Client: The target is YlmA, a putative ABC transporter ATP-binding protein from Actinomycetes: MNTVIELDDVALTRGETQILNNITWNTHRGEQWAVLGANGAGKTSLVRVASGKVQPTSGSVRFDGSSVTDLQPQELASRCSLVSLSTTQRLRPSMRVIDVVRSAAWGVSAPFAETYEDIDTQRARDLLGLFSVDHLEERPFHTLSEGERQRIVLARGLMSDPEVLILDEPTAGLDLGARELLIAAMEEIIAGKNAPQVILVTHHLEEIPQGVTHAAVMKDGEIFAAGTVNEVLNGRVLSDAFELALSVENENGRWFARGLPR

The starting nanobody is: EVQLVESGGGLVQPGGSLRLSCAASGFDFSLSQMSWVRQAPGKGLEWVSYITRSELVINYADSVKGRFTISRDNSKNTLYLQMNSLRAEDTASYYCARLPNGPVGEVVWGQGTLVTVSS

A model of the two together, with the target as the first chain:
Amino acid sequence: MNTVIELDDVALTRGETQILNNITWNTHRGEQWAVLGANGAGKTSLVRVASGKVQPTSGSVRFDGSSVTDLQPQELASRCSLVSLSTTQRLRPSMRVIDVVRSAAWGVSAPFAETYEDIDTQRARDLLGLFSVDHLEERPFHTLSEGERQRIVLARGLMSDPEVLILDEPTAGLDLGARELLIAAMEEIIAGKNAPQVILVTHHLEEIPQGVTHAAVMKDGEIFAAGTVNEVLNGRVLSDAFELALSVENENGRWFARGLPR
Amino acid sequence: EVQLVESGGGLVQPGGSLRLSCAASGFDFSLSQMSWVRQAPGKGLEWVSYITRSELVINYADSVKGRFTISRDNSKNTLYLQMNSLRAEDTASYYCARLPNGPVGEVVWGQGTLVTVSS
């Protein structure tokens, strides 16, 4: 079976509010996904349910063919990494950068404990190097630019060597330069040998890195459209989803959208 | 059951080369982080190299960097260590190891293969 994430008729209700409305959504090996939609469309709830962080009110969720309820929570967390604003908010501001990344490592019991602590430290340095932030390893986290912090948090998200990497609005609040550096980092991950399946939650087509193959658009707690990027990221689908006349362009694998005059 | 079986060790002269193999069975090798660890006679364990599932991170101990190359073939469930420009101080038992998943876990390792670098 080639599925990675499998949601079947998933609903999520909080009080009287239906946040997710009977979602059926599947991802397959080799796919790289963007999830789009307006604020409040359910994007964050979708990925929290898909990663096993939140139990749905009804329906089923599978990861790599197994129900998420049959997996140990710690196993699922190591295989399906979720990077979100809450990740950054939970970090102590005075932590050294190396400790921010290393703290995501799993411990090893004796007799190898000391040897694997060295491996974890070196893995953390290598991940920082992958995103060109290794020179910052001794700096306190709070002293860094927002773009530097986001690249470090991305490195932290990879410390468990996940099969799936979910990025919930990772470029939010970044200026153009910092945003483009983070997009380049995501492209490096996607292009890697045995790359994780990346699921990028974003509001903006311009943030979608090269190598993303599939997209879903959420509206009012439902999947409005899902499929390949060409099937979904076009003027017709996005105009209907956002209820606004939009043009959509692709230039060298990068997507752009803008409003059209009435 | 989980098994790791190393092979390819032996006696070699300084400057020579050896290729170690580690055949894995009883677990999903393609989802595992793998490592080579060595133990010289009368010494403690020393990590040599590691390779992640994604291969985004591959690295080596300073003492072997530039001379050793780790690789994996997930279709054959096999981990490799190519050792070039061998030195006397590389003499050790070499162990293939699987890193555990989870916050506390056991390293799985094999019986080791002896590499002796001597004239």

Where do they meet?

Consultant: Numbering each chain sequentially, the binder's CDR2 lies against the target's Asp161 loop and the helix bearing Gln122, Arg123 and Asp126. Framework and CDR3 residues cover target Phe112 and Tyr116. Every structure and outcome here is a computed prediction, not a laboratory measurement.

Client: What happens with T52K and V107F?

Consultant: Binder Thr52 rests on target Asp161, and Val107 on target Phe112. This candidate scores far below the start, with no reliable pose. Either larger side chain could crowd the interface.

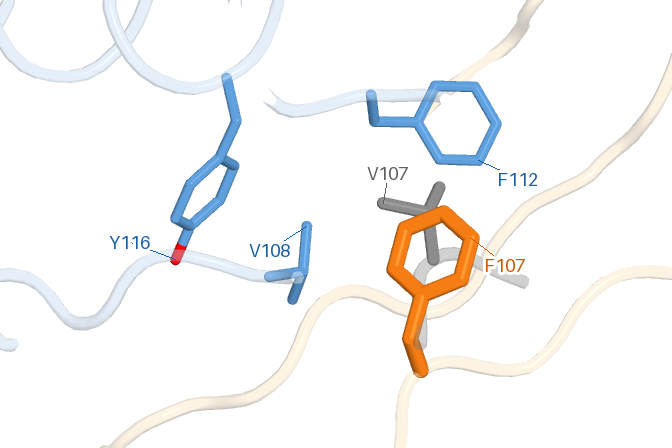
V107F by target Val108, Phe112 and Tyr116, with the old side chain gray, the new orange and target residues blue. The close-ups each come from a single predicted structure, whose polar contacts are dashed; only those that persist from model to model count as bonds in the text.

Client: And R53Y with L56M?

Consultant: Arg53 hydrogen-bonds to the target backbone at Asp161, Pro162 and Asn194, while Leu56 sits against target Leu158 and Ile189. Binding is predicted to be much weaker, and the placement is uncertain. Tyrosine probably cannot reproduce arginine's bonding network, though methionine may share the blame.

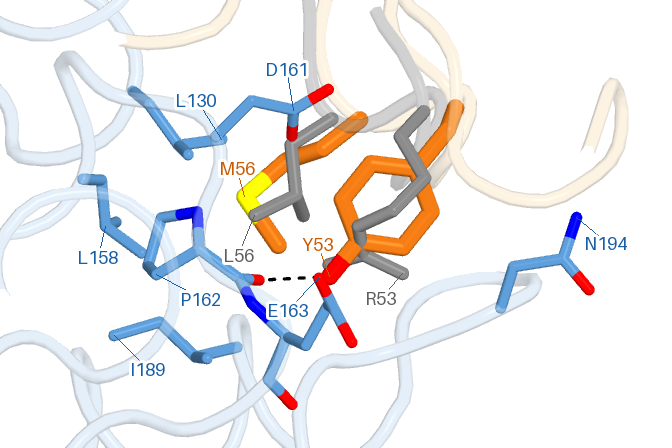
R53Y and L56M near target Leu158, Asp161, Pro162, Ile189 and Asn194.

Client: How about A97I and P103M?

Consultant: In CDR3, Ala97 has no lasting contact, and Pro103 touches target Gln74 and Trp106. The candidate scores about level with the start, which stays the current lead. Ile97 still finds no partner and Met103 moves onto target Gln72, Gln74 and Glu75, apparently an even trade.

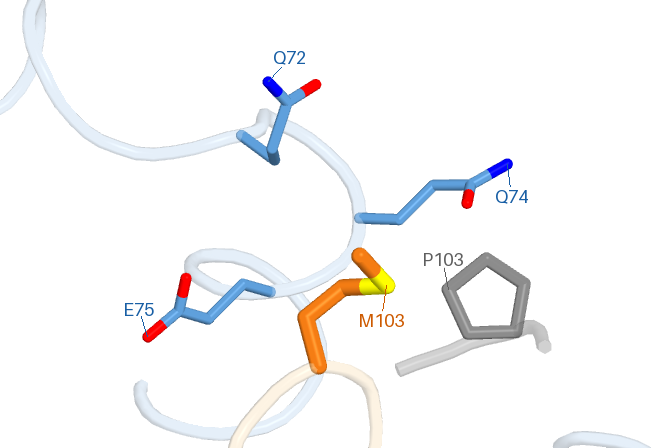
P103M by target Gln72, Gln74 and Glu75, with the old binder overlaid on the new pose.

Client: R53L and G102V?

Consultant: Arg53 holds that backbone network, while Gly102 grazes target Trp106. The pair is inferior by the score. Val102 reaches target Glu75, and Leu53 keeps its main-chain bond to target Asp161. Leucine's side chain cannot donate hydrogen bonds, a likely cost.

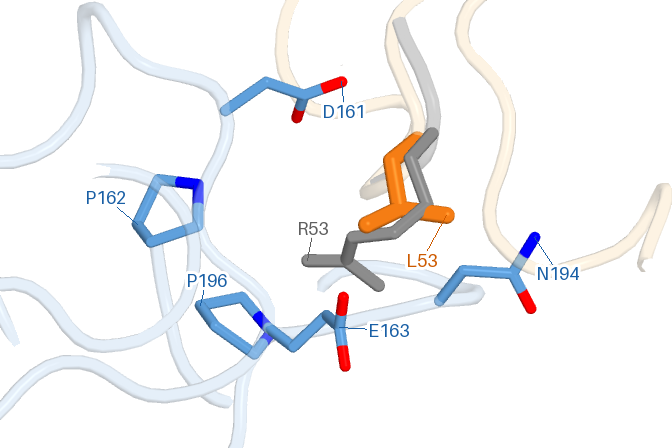
R53L near target Asp161, Pro162, Glu163 and Asn194.

Client: What about L31I and S54K?

Consultant: Leu31 in CDR1 leans on target Glu163, and Ser54 bonds to target Asp161 through both hydroxyl and backbone. This scores far below the start and yields no trustworthy pose. Lysine's charge suits aspartate, but its length may not suit that close approach.

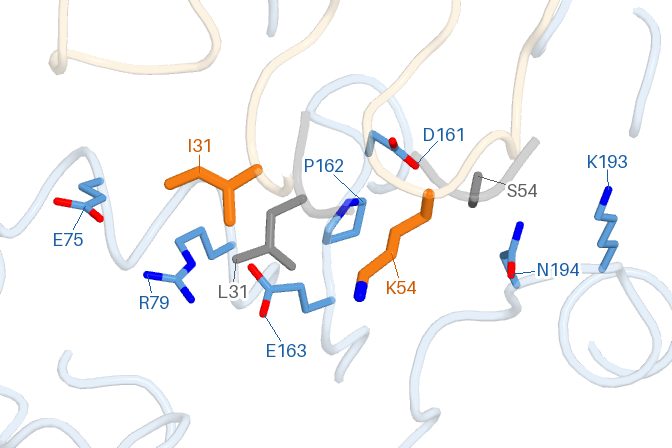
L31I and S54K near target Asp161, Glu163 and Asn194.

Client: N59K together with V107F?

Consultant: Asn59 hydrogen-bonds to target Asp126, and Val107 meets target Phe112. The candidate is predicted to bind more weakly, again without a dependable pose. Two unfavorable candidates share Phe107, which suggests limited room there without proving it.

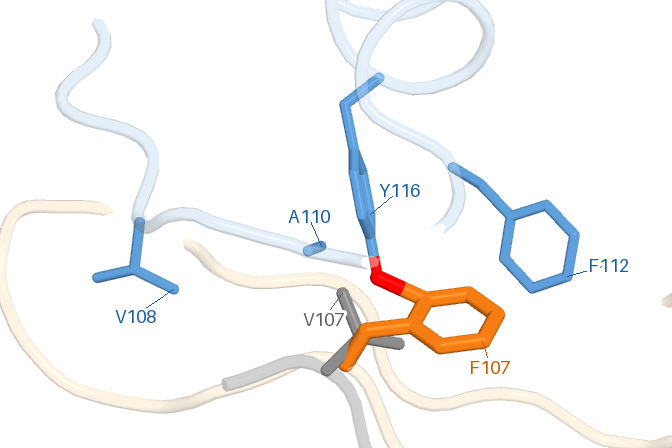
V107F among target Val108, Ala110, Phe112 and Tyr116.

Client: And N59D with P103G?

Consultant: These replace the asparagine bonded to target Asp126 and the proline against target Gln74 and Trp106. The candidate scores far above the start and becomes the current lead. Asp59 bonds to target Gln122, despite sitting near the like-charged Asp126. Gly103 only brushes the target, and binder Trp109 gains contact with target Tyr116. The new bond or a freer CDR3 could be responsible.

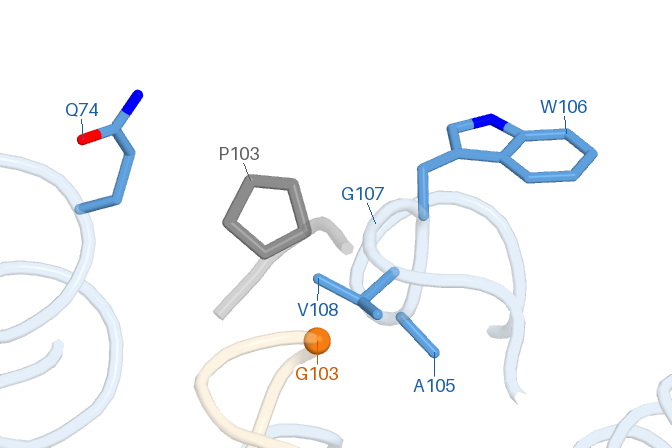
P103G near target Gln74, Trp106 and Gly107.

Client: What do S54N and V104S do?

Consultant: Ser54 now bonds to target Asp161 and the Asn194 backbone, while Val104 has no consistent partner. By the score, this is far inferior to the current lead. Ser104 gains a backbone bond to target Trp106, but Asn54 gives up serine's bonds and rests on target Pro196. Even a modest enlargement at 54 seems disruptive.

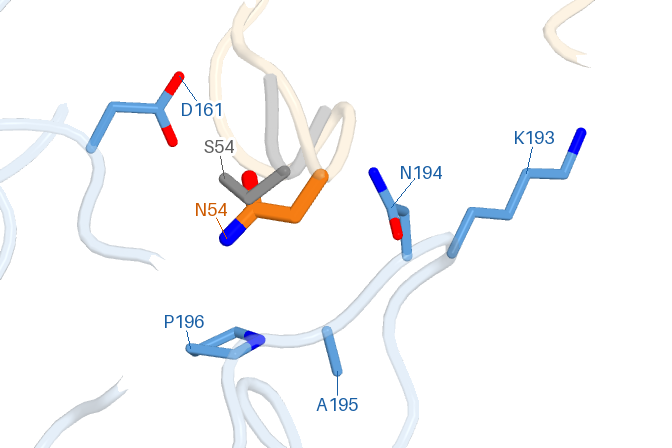
S54N near target Asp161, Asn194 and Pro196.

Client: Q33M and N101K?

Consultant: Gln33 bonds to target Arg123 and touches Asp161; Asn101 skims target Ser160 and Asp161. This candidate is predicted to bind more tightly, and both mutations join the current lead. Met33 lies against Arg123, while Lys101 contacts target Arg79 and bonds to the Asp161 backbone, to which binder Arg53 loses a bond. Lysine's reach or methionine's nonpolar packing may explain the gain.

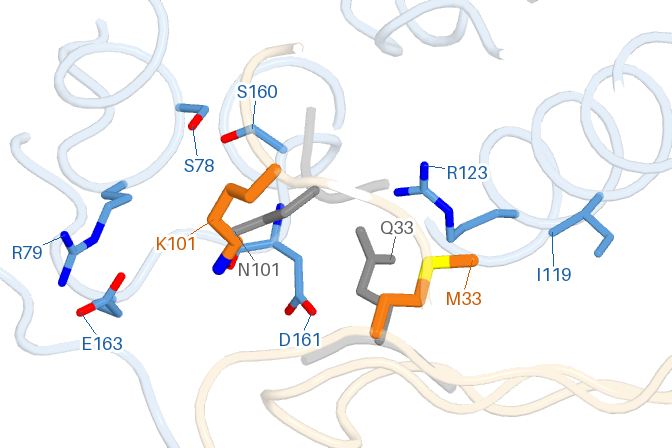
Q33M and N101K near target Arg79, Arg123, Ser160 and Asp161.

Client: How do M33D and A97E fare?

Consultant: Met33 lies on target Arg123, and Ala97 just reaches target Tyr116. The candidate falls far below the current lead in score, with no convincing pose. Burying two carboxylates may cost more than any attraction to arginine repays.

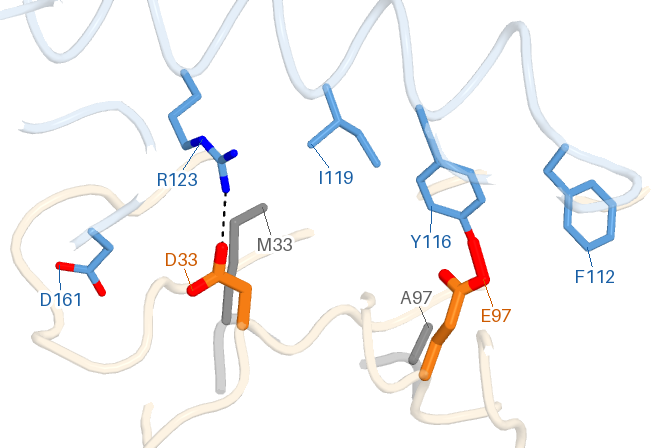
M33D and A97E near target Phe112, Tyr116, Ile119 and Arg123.

Client: R53K with G103L?

Consultant: Arg53's side chain still bonds to the target backbone at Pro162 and Asn194, and Gly103 grazes target Trp106. Weaker binding is predicted. Leu103 adds contact with target Gln72 and Gln74, but Lys53 misses the Pro162 bond, and binder Ser54 lets go of target Asp161. Positive charge alone apparently cannot replace arginine's branched, bond-donating tip.

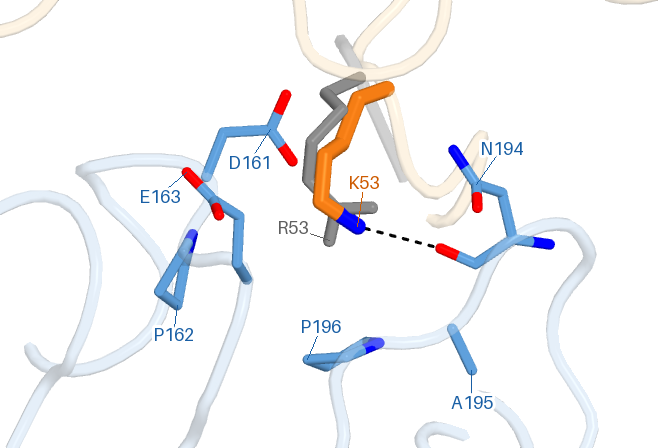
R53K near target Asp161, Pro162, Glu163 and Asn194.

Client: And D59K with A97M?

Consultant: Asp59 bonds to target Gln122 beside Asp126, and Ala97 lightly touches target Tyr116. This scores far below the current lead. Lys59 forms a salt bridge with Asp126, and Met97 meets target Phe112. However, the Gln122 bond goes, as do binder Trp47's contact with Gln122 and Val107's with Tyr116. The longer side chains may disturb neighboring packing.

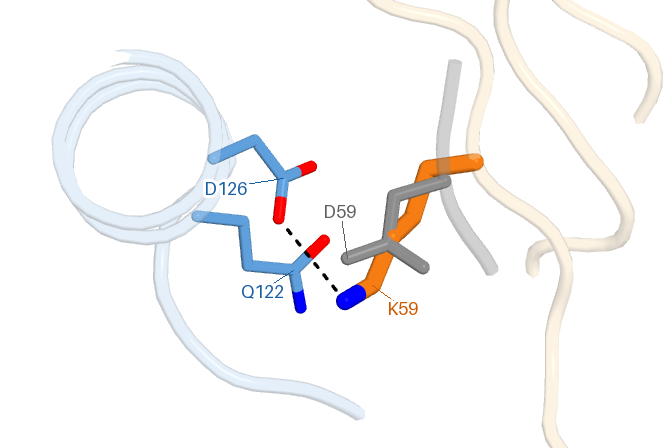
D59K beside target Gln122 and Asp126.

Client: R53Y and D59N?

Consultant: These remove the arginine bonded to target Pro162 and Asn194 and the aspartate bonded to target Gln122. The result is far inferior by the score. Tyr53 lies along the target loop without arginine's side-chain bonds, and Asn59 returns to target Asp126. Both changes plausibly hurt.

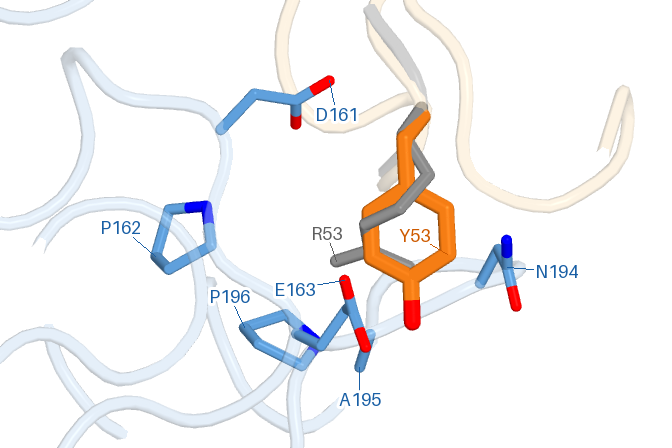
R53Y near target Asp161, Pro162, Glu163 and Asn194.

Client: What about D59R and G103N?

Consultant: Asp59 contacts target Gln122 and Asp126, while Gly103 hardly meets target Trp106. The candidate is predicted to bind far more weakly. Arg59 keeps the Gln122 bond and adds a salt bridge to Asp126, and Asn103 makes only glancing contacts. Binder Trp47 again leaves Gln122, but the contacts don't readily explain so large a drop.

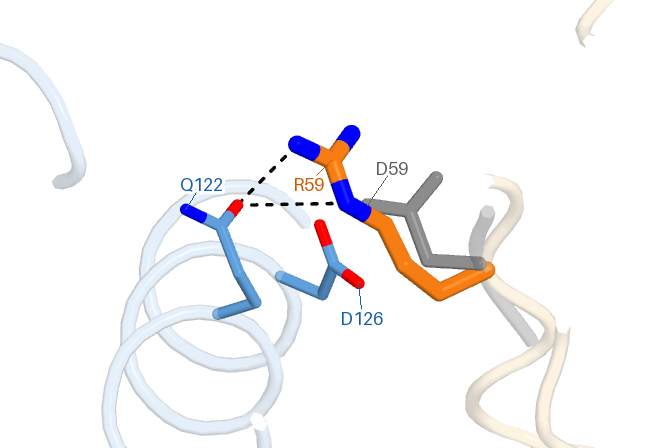
D59R beside target Gln122 and Asp126.

Client: S35Y and S54Y?

Consultant: Ser35 hydrogen-bonds to target Tyr116, and Ser54 to target Asp161. This candidate scores far below the current lead. Tyr35 meets target Ile119 and Tyr54 spreads over target Asp161, Asn194 and Pro196, but the serines' bonds vanish. Binder Leu56 also leaves target Leu158 and Ile189, suggesting that the rings wedge the surfaces apart.

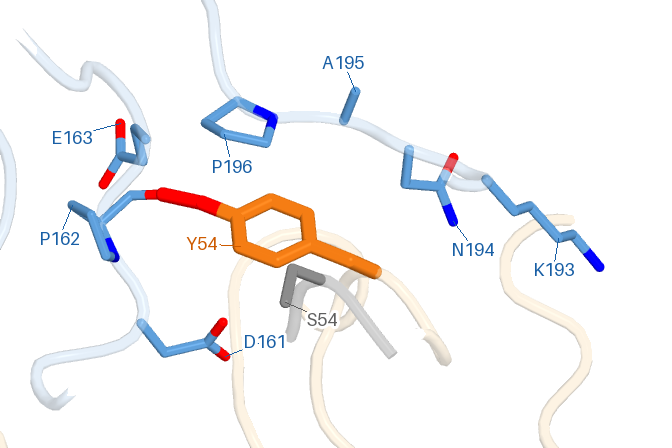
S54Y near target Asp161, Asn194 and Pro196.

Client: Which design comes out best overall?

Consultant: The one carrying Q33M, N59D, N101K and P103G. It scores far above the start, with a confidently predicted interface: EVQLVESGGGLVQPGGSLRLSCAASGFDFSLSMMSWVRQAPGKGLEWVSYITRSELVIDYADSVKGRFTISRDNSKNTLYLQMNSLRAEDTASYYCARLPKGGVGEVVWGQGTLVTVSS

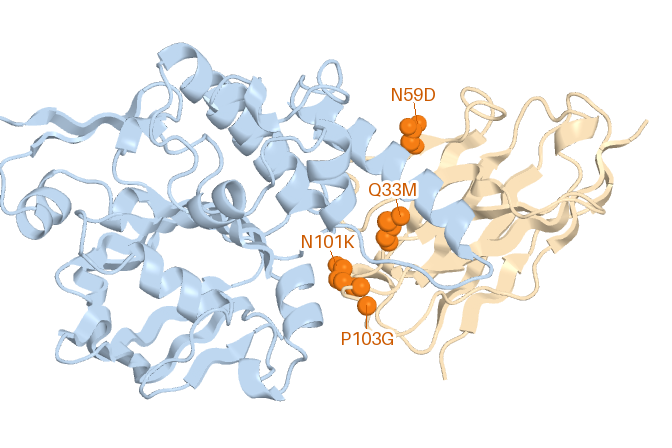
The whole final complex, target pale blue and binder pale orange, with side chains that differ from the start as orange spheres.

Client: So what does this target want from a binder?

Consultant: The predictions favor precise hydrogen bonding from CDR2: arginine at 53 for the target backbone at Pro162 and Asn194, and a small serine at 54 for Asp161. Nonpolar and aromatic groups supply the packing, with binder Leu56 on target Leu158 and Ile189, Trp47 and Tyr50 on target Ile119, and Leu45, Val107 and Trp109 on target Phe112.

They also favor aspartate at 59 paired with glycine at 103, and methionine at 33 paired with lysine at 101, though no mutation is tested alone. They argue against replacing Arg53, enlarging Ser54 or Val107, and placing acids at 33 and 97 together. Long positive side chains at 59 also appear only in lower-scoring candidates, even when they form a salt bridge with target Asp126.